Designing a minibinder against a Bacteroidales carrier domain

A serine in an Asp-Ser-Met motif, the kind of serine on which carrier domains typically hold their phosphopantetheine arm, marks one end of this binding site. The target is a carrier domain-containing protein from Bacteroidales, and the sequence shown may be just one domain of it.

Target sequence: METKVLDILKDVFELDVVDESCSQENCAAWDSMGQLNLVAELEDIFDVSLEPEEIGSMKSYEDIVRILKSKGVE

Starting minibinder, 72 residues: SDRREAMAAMLRAAAEAHESGRAVTAVIRARGRRFDVTFEPPRPGESDFETFIRFHINQRASLAEIMERLAQ

Modelled complex:
Amino acid sequence: METKVLDILKDVFELDVVDESCSQENCAAWDSMGQLNLVAELEDIFDVSLEPEEIGSMKSYEDIVRILKSKGVE
Amino acid sequence: SDRREAMAAMLRAAAEAHESGRAVTAVIRARGRRFDVTFEPPRPGESDFETFIRFHINQRASLAEIMERLAQ
């Protein structure tokens, strides 16, 4: 799961390098439209549905992993 | 793939609707079929977050319908 999340962040935000420190604070491409794109990719790849509250709290790699684990993703 | 192309078209339309303040329609063509999905601009009193949730809901519902119809 974690490796897939890093790959998604890299692809969606077109990053040269990505690691577990990735967040909205250090990634300029992670704006509102980037968030929409990220959510669409996460739902597609992991076959989950994200609720508005979960989407609003999703601000970092750590948040993504936490939310996906809560949806049963391994 | 048809799914990813439809997603990309809708994301572009949503971004343009947000930026321009006007409704934008994504035209999706796949397997000889045409699907139109319209994204409405931000509404009075609607926060950016509320707008993007509305876009997300529209995109998710539209994509499910498109893929279902293509499978027929």

All structures and outcomes here are computer predictions from a modelled interface, and none is measured.

From target Ser32, a helix runs through Met33, Leu36, Val39 and Ala40 to the acidic Glu41, Glu43 and Asp44, with Pro52, Ile55 and Gly56 forming a patch alongside. The binder meets this surface with two helices. In the starting design, the first presents Arg3, Arg4, Met7, Leu11 and Ala15, and the second presents Phe49, Phe52, Ile53, Phe55, His56 and Arg60. Every edit is made to the binder, and each design is compared with the working design, the best one so far.

What does Arg4Tyr/Ala14Leu/Ala15Leu do in the first helix? It is predicted to be very harmful. Beforehand, Arg4 forms salt bridges with target Glu41 and Asp44, Ala14 grazes target Met33 and Leu36, and Ala15 rests on Met33. The edited binder cannot be placed reliably, so lost charge pairing and crowding by the leucines are only possible explanations.

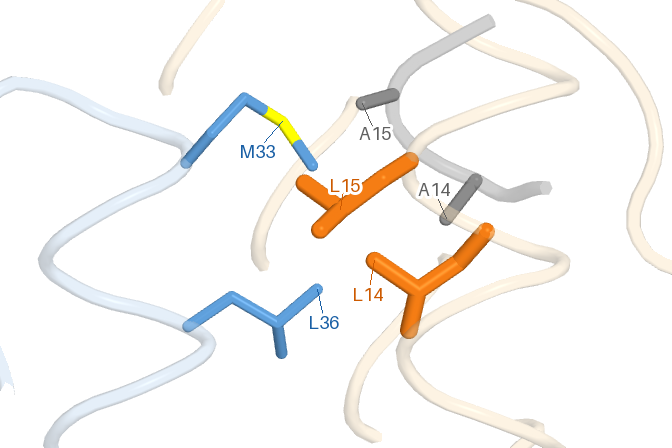
Ala14Leu and Ala15Leu are shown beside target Met33 and Leu36, with old side chains in gray, new ones in orange and target residues in blue. Only one of the repeated predictions is pictured each time, with dashes for its possible hydrogen bonds; the text goes by what most predictions agree on, which may be fewer bonds.

How does Ile53Phe fare in the second helix? It scores far below the starting design. Ile53 sits against target Pro52 and Ile55, and with phenylalanine there is no trustworthy model of the complex. Both side chains are hydrophobic, which suggests that the size or shape of the ring is the difficulty.

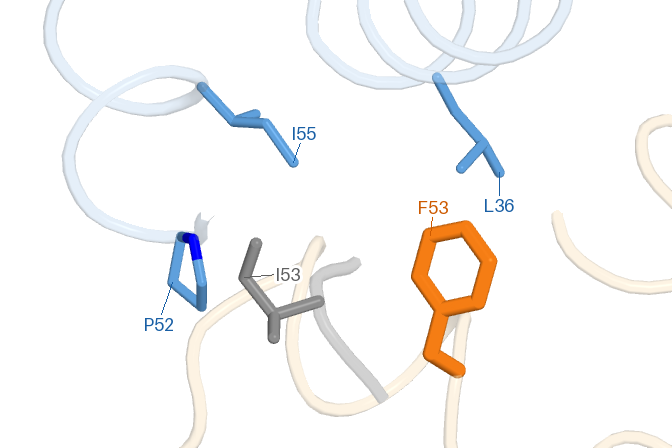
Ile53Phe is laid onto the earlier design's pose, near target Leu36, Pro52 and Ile55.

What follows from Met7Tyr/Ala15Trp, two aromatic edits in the first helix? Predicted affinity decreases. Met7 originally lies across target Ala40 and Asp44, and Ala15 meets target Met33. Where the new rings would sit is uncertain. Either might be too bulky for the space between the helices.

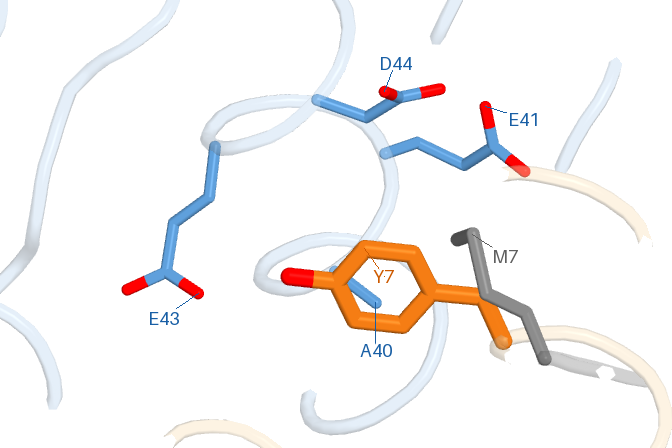
Met7Tyr appears with target Ala40, Glu41, Glu43 and Asp44.

How does the second helix respond to Ile53Arg/Arg60Gln? The pair is predicted to weaken binding greatly, and the starting design stays in place. A charge replaces the hydrophobic side chain facing target Pro52 and Ile55, while neutral glutamine cannot reproduce the salt bridge from Arg60 to target Glu43. Either could be costly, but no dependable structure emerges to clarify this.

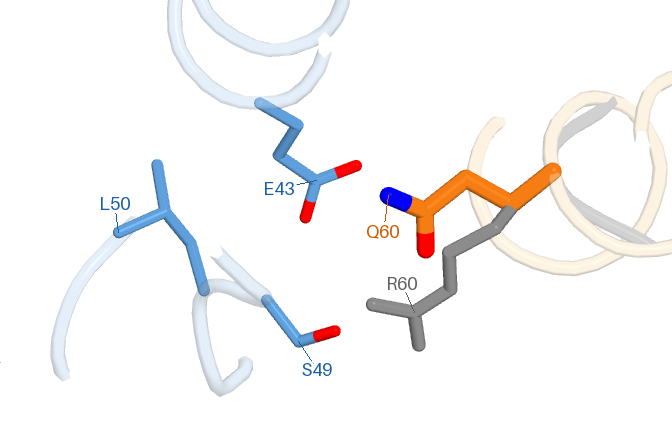
Arg60Gln is overlaid on the earlier design's pose, beside target Glu43, Ser49 and Leu50.

What does Ala15Arg/Ile57Arg, an arginine in each helix, bring? It is predicted to be helpful, and this becomes the working design. Arg15 keeps the contact that alanine has with target Met33, and binder His18 now joins it there. Arg57 just reaches target Pro52, whereas Ile57 has no consistent partner. Extra positive charge may suit this acidic target, though neither arginine can be credited separately.

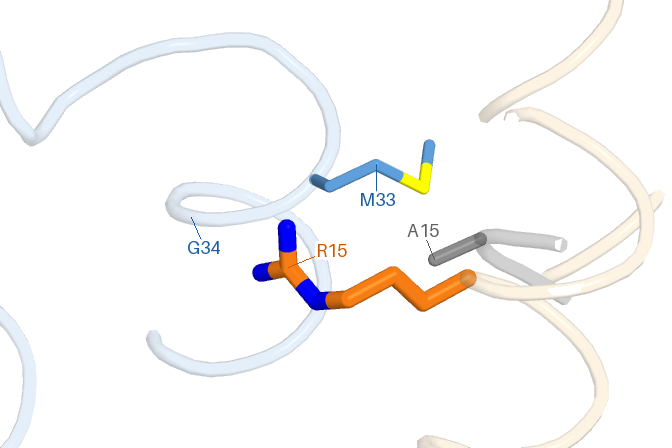
Ala15Arg is drawn next to target Met33 and Gly34.

What happens with Phe49Val/Phe52Ile/His56Arg, all in the second helix? Predicted affinity increases sharply, and all three edits are carried forward. Val49 keeps the phenylalanine's contact with target Gly56 but gives up Ile55. Position 52 shifts from target Gln35, Leu36, Val39 and Ile55 to Ser32, Gln35 and Leu36. Where His56 touches target Ile55 and hydrogen bonds to Glu43, Arg56 forms a salt bridge with Glu43 and lies along Leu36, Val39 and Ala40. Elsewhere, binder Asp48 gains a hydrogen bond to target Ser32, and binder Met7 leaves target Ala40. Less bulk may let the helix settle differently, but this design alone cannot show which edit matters.

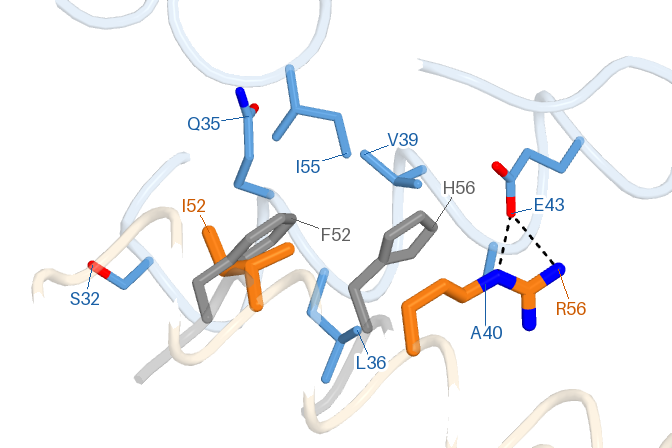
Phe52Ile and His56Arg are shown among target Ser32, Gln35, Leu36, Val39, Ala40, Glu43 and Ile55.

And if Arg56His alone puts the histidine back? The result scores above the working design and replaces it. His56 trades the salt bridge for a hydrogen bond to target Glu43 and fits against Val39, Glu43 and Ile55. Binder Arg4 gains a salt bridge to target Asp44, Met7 returns to target Ala40, and Arg60 hydrogen bonds to the backbone of target Leu50. Lost are the links from binder Arg15 to target Asp31 and from Val49 to target Gly56, along with the Asp48 hydrogen bond. Histidine seems the better fit, so the preceding gain probably comes from the edits at 49 and 52, singly or together.

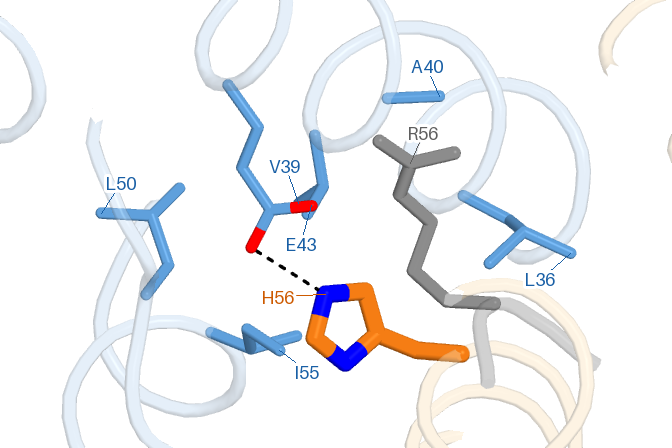
Arg56His appears with target Leu36, Val39, Ala40, Glu43, Leu50 and Ile55.

What is the effect of Leu11His/His56Met? It is predicted to be strongly harmful. Leu11, in the first helix, nestles against target Leu36, Asn37 and Ala40, and histidine brings polarity to that largely hydrophobic spot. Methionine at 56 cannot replace the hydrogen bond to target Glu43. Both explanations are inferences, since the binder takes up no reliable position.

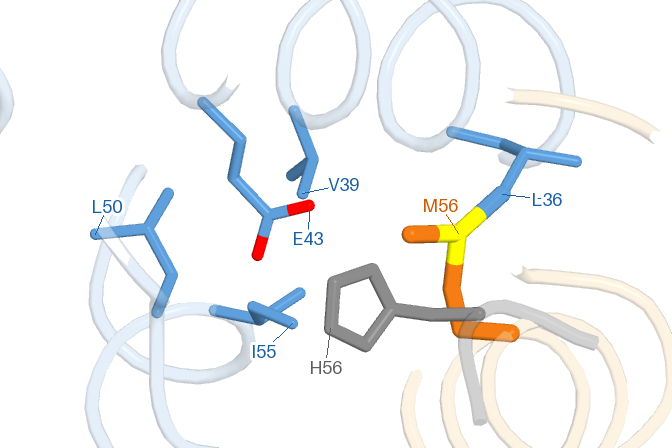
His56Met is shown near target Leu36, Val39, Glu43, Leu50 and Ile55.

How does Asp48Leu compare with the working design? It scores far below. Both side chains touch target Ser32 from the second helix, but with leucine, binder Arg60 loses its hydrogen bond to the backbone of target Leu50. A polar group may suit the serine's surroundings better, although the contacts do not account for so large a drop.

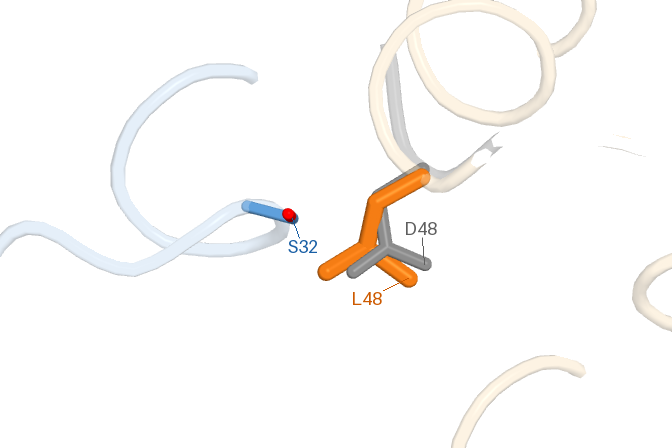
Asp48Leu is drawn beside target Ser32.

What comes of Ala14Lys in the first helix? Predicted affinity decreases steeply. The alanine only skims target Met33 and Leu36, and the lysine design yields no convincing complex. A light contact need not mean spare room, and a long, charged side chain may be hard to fit beside these hydrophobic residues.

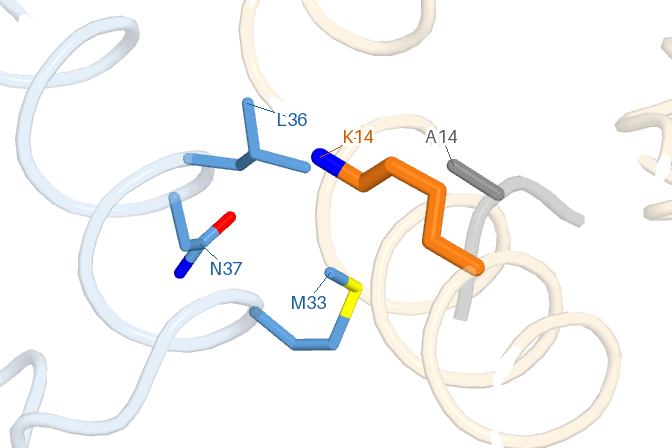
Ala14Lys appears with target Met33, Leu36 and Asn37.

Where does Met7Gly/Arg15Leu/Asp48Lys lead? It is predicted to weaken binding severely. Glycine removes the side chain covering target Ala40 and Asp44 and tends to loosen helices. Leucine removes a charge beside target Met33, and lysine reverses one beside target Ser32. With the bound arrangement unresolved, their effects cannot be separated.

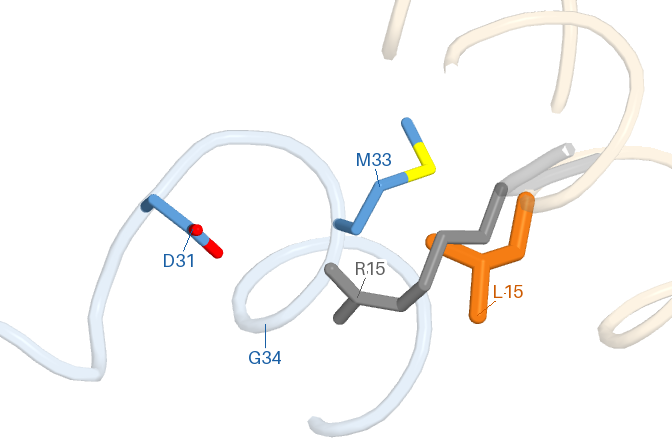
Arg15Leu is shown alongside target Asp31, Met33 and Gly34.

What about His18Tyr/Ile52Ser, one edit in each helix? This design scores below the working design. Tyr18 meets target Met33 as histidine does. Ile52 touches target Ser32, Met33 and Leu36, while the serine replacing it reaches only Ser32. Binder Asp48 also parts from target Ser32, and binder Ile53 from target Pro52. Reduced hydrophobic packing at 52 is a plausible cause, though the tyrosine may contribute.

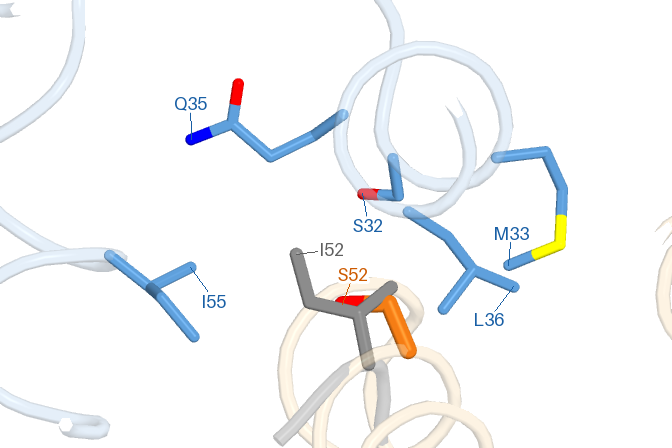
Ile52Ser is drawn among target Ser32, Met33, Gln35, Leu36 and Ile55.

Does His18Phe change anything? It is predicted to be harmless, scoring about level, and the working design keeps histidine. Phenylalanine retains target Met33 and adds Ser32, but binder Asp48 loses that serine and binder Ile52 loses target Leu36. The gain and losses may roughly cancel.

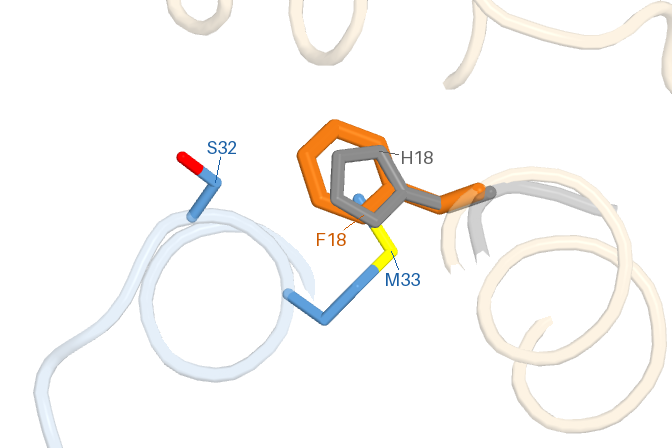
His18Phe appears next to target Ser32 and Met33.

How does His56Met fare on its own? Predicted affinity decreases greatly. His56 lies against target Val39, Glu43 and Ile55 and hydrogen bonds to Glu43, whereas the methionine design cannot be positioned with confidence. This edit is thus enough for a large predicted loss even with Leu11 intact, probably because it takes a polar partner away from the glutamate.

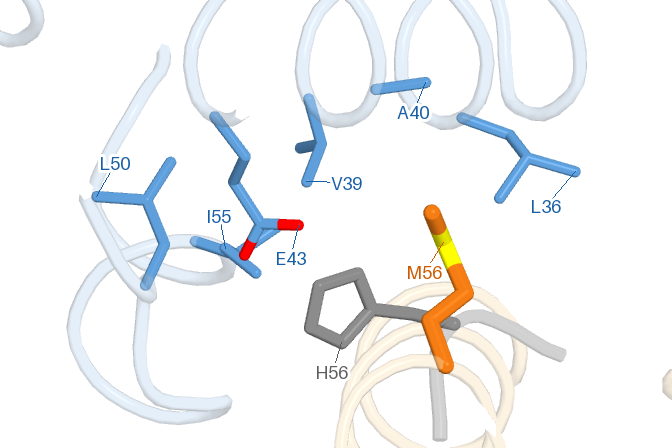
His56Met is shown with target Leu36, Val39, Ala40, Glu43, Leu50 and Ile55.

What does Val49Phe, a return to the starting residue, do? It is predicted to strengthen binding and enters the working design. Valine hardly reaches target Gly56, while the ring spreads over Pro52, Ile55 and Gly56. Binder Ile53 also gains target Ile55, although His56 loses target Val39 and Arg60 loses its backbone hydrogen bond. Glycine has no side chain, so it may leave a shallow surface that a flat ring covers well.

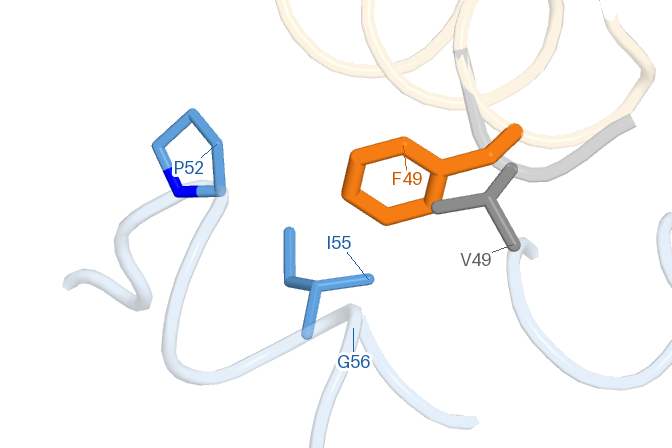
Val49Phe is drawn against target Pro52, Ile55 and Gly56.

What difference does the added hydroxyl of Phe55Tyr make? Predicted affinity is essentially unchanged, and phenylalanine stays. Either ring reaches from the second helix to target Met33 and Leu36. Binder Ile52 picks up target Gln35, while Phe49 lets go of target Pro52. The shared ring appears to supply the packing, with the hydroxyl merely tolerated.

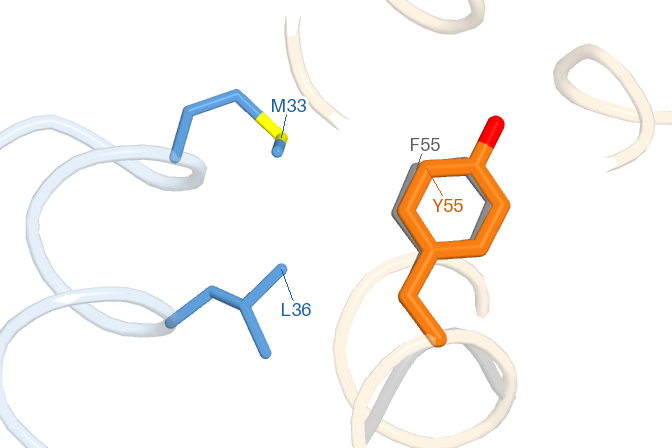
Phe55Tyr appears beside target Met33 and Leu36.

How does His56Leu turn out? It scores far below the working design. Leucine contacts target Leu36 and Val39, in place of the histidine's packing against Glu43 and Ile55 and its hydrogen bond to Glu43. Binder Arg60 regains the backbone of target Leu50, but that is not enough. As with methionine, a hydrophobic side chain seems a poor substitute for a polar partner to the glutamate.

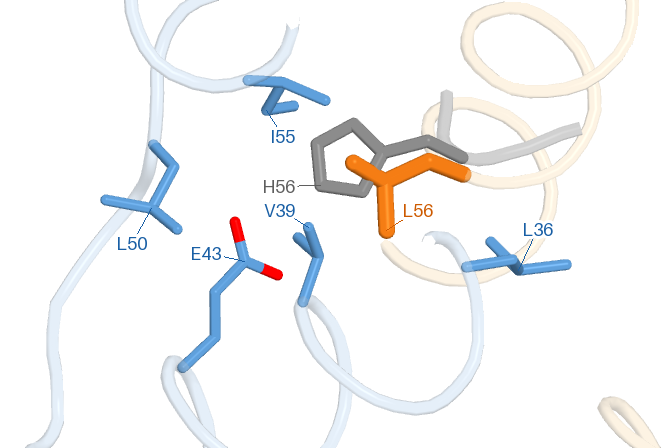
His56Leu is shown among target Leu36, Val39, Glu43, Leu50 and Ile55.

What results from Met7Tyr/Phe49Trp/Arg57Phe? The combination is predicted to be very harmful. Tyr7 keeps target Ala40, drops Asp44 and hydrogen bonds to Glu43, against which binder His56 no longer packs. Trp49 covers target Pro52, Ile55 and Gly56 as phenylalanine does, and Phe57 presses on Pro52, which arginine only brushes. These contacts do not clearly explain the loss. Disturbance around Glu43, extra bulk and the missing positive charge are all candidates.

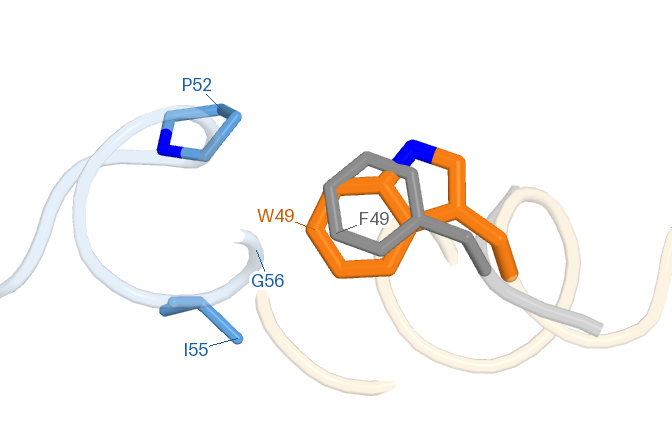
Phe49Trp is drawn with target Pro52, Ile55 and Gly56.

The best design overall is the one produced by Val49Phe. It differs from the start by Ala15Arg/Phe52Ile/Ile57Arg, scores far above it and has a confidently predicted interface. Because positions 49 and 56 are back to their starting residues, Phe52Ile alone separates it from the Ala15Arg/Ile57Arg design and accounts for the large predicted gain between the two.

Final sequence: SDRREAMAAMLRAAREAHESGRAVTAVIRARGRRFDVTFEPPRPGESDFETIIRFHRNQRASLAEIMERLAQ

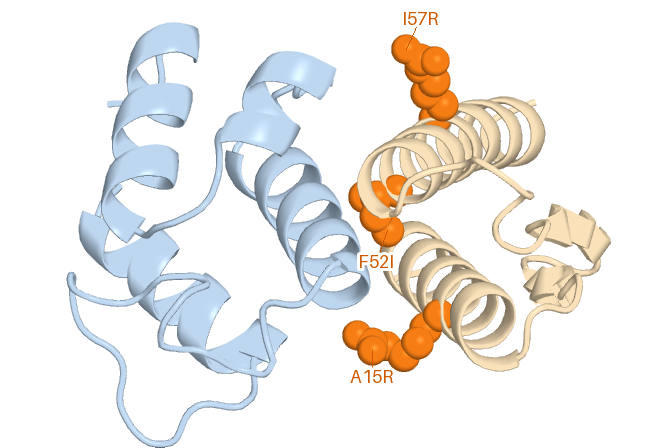
The whole final complex is shown with the target in pale blue, the binder in pale orange and the side chains that differ from the start as orange spheres.

Against this target, the predictions favor closely fitted hydrophobic contacts next to polar partners for the acidic residues. Target Met33 and Leu36 are covered between them by binder Leu11, Ile52 and Phe55, with Arg15 and His18 also on Met33. Isoleucine is strongly favored over phenylalanine at 52, while 55 accepts phenylalanine or tyrosine and 18 accepts histidine or phenylalanine. On the patch of target Pro52, Ile55 and Gly56, phenylalanine is favored over valine at binder position 49, and isoleucine over phenylalanine at 53, so the best size depends on the position.

At the acidic end, the predictions favor a side chain at 56 that can hydrogen bond to target Glu43, with histidine ahead of arginine. The best design also pairs Arg60 with target Glu43, keeps Arg3 and Arg4 at target Asp44 and Glu41, and lays Met7 over target Ala40 and Asp44, although none of these positions is tested alone. The clearest things to avoid are methionine or leucine at 56, phenylalanine at 53, lysine in place of the small Ala14, and leucine in place of the polar Asp48.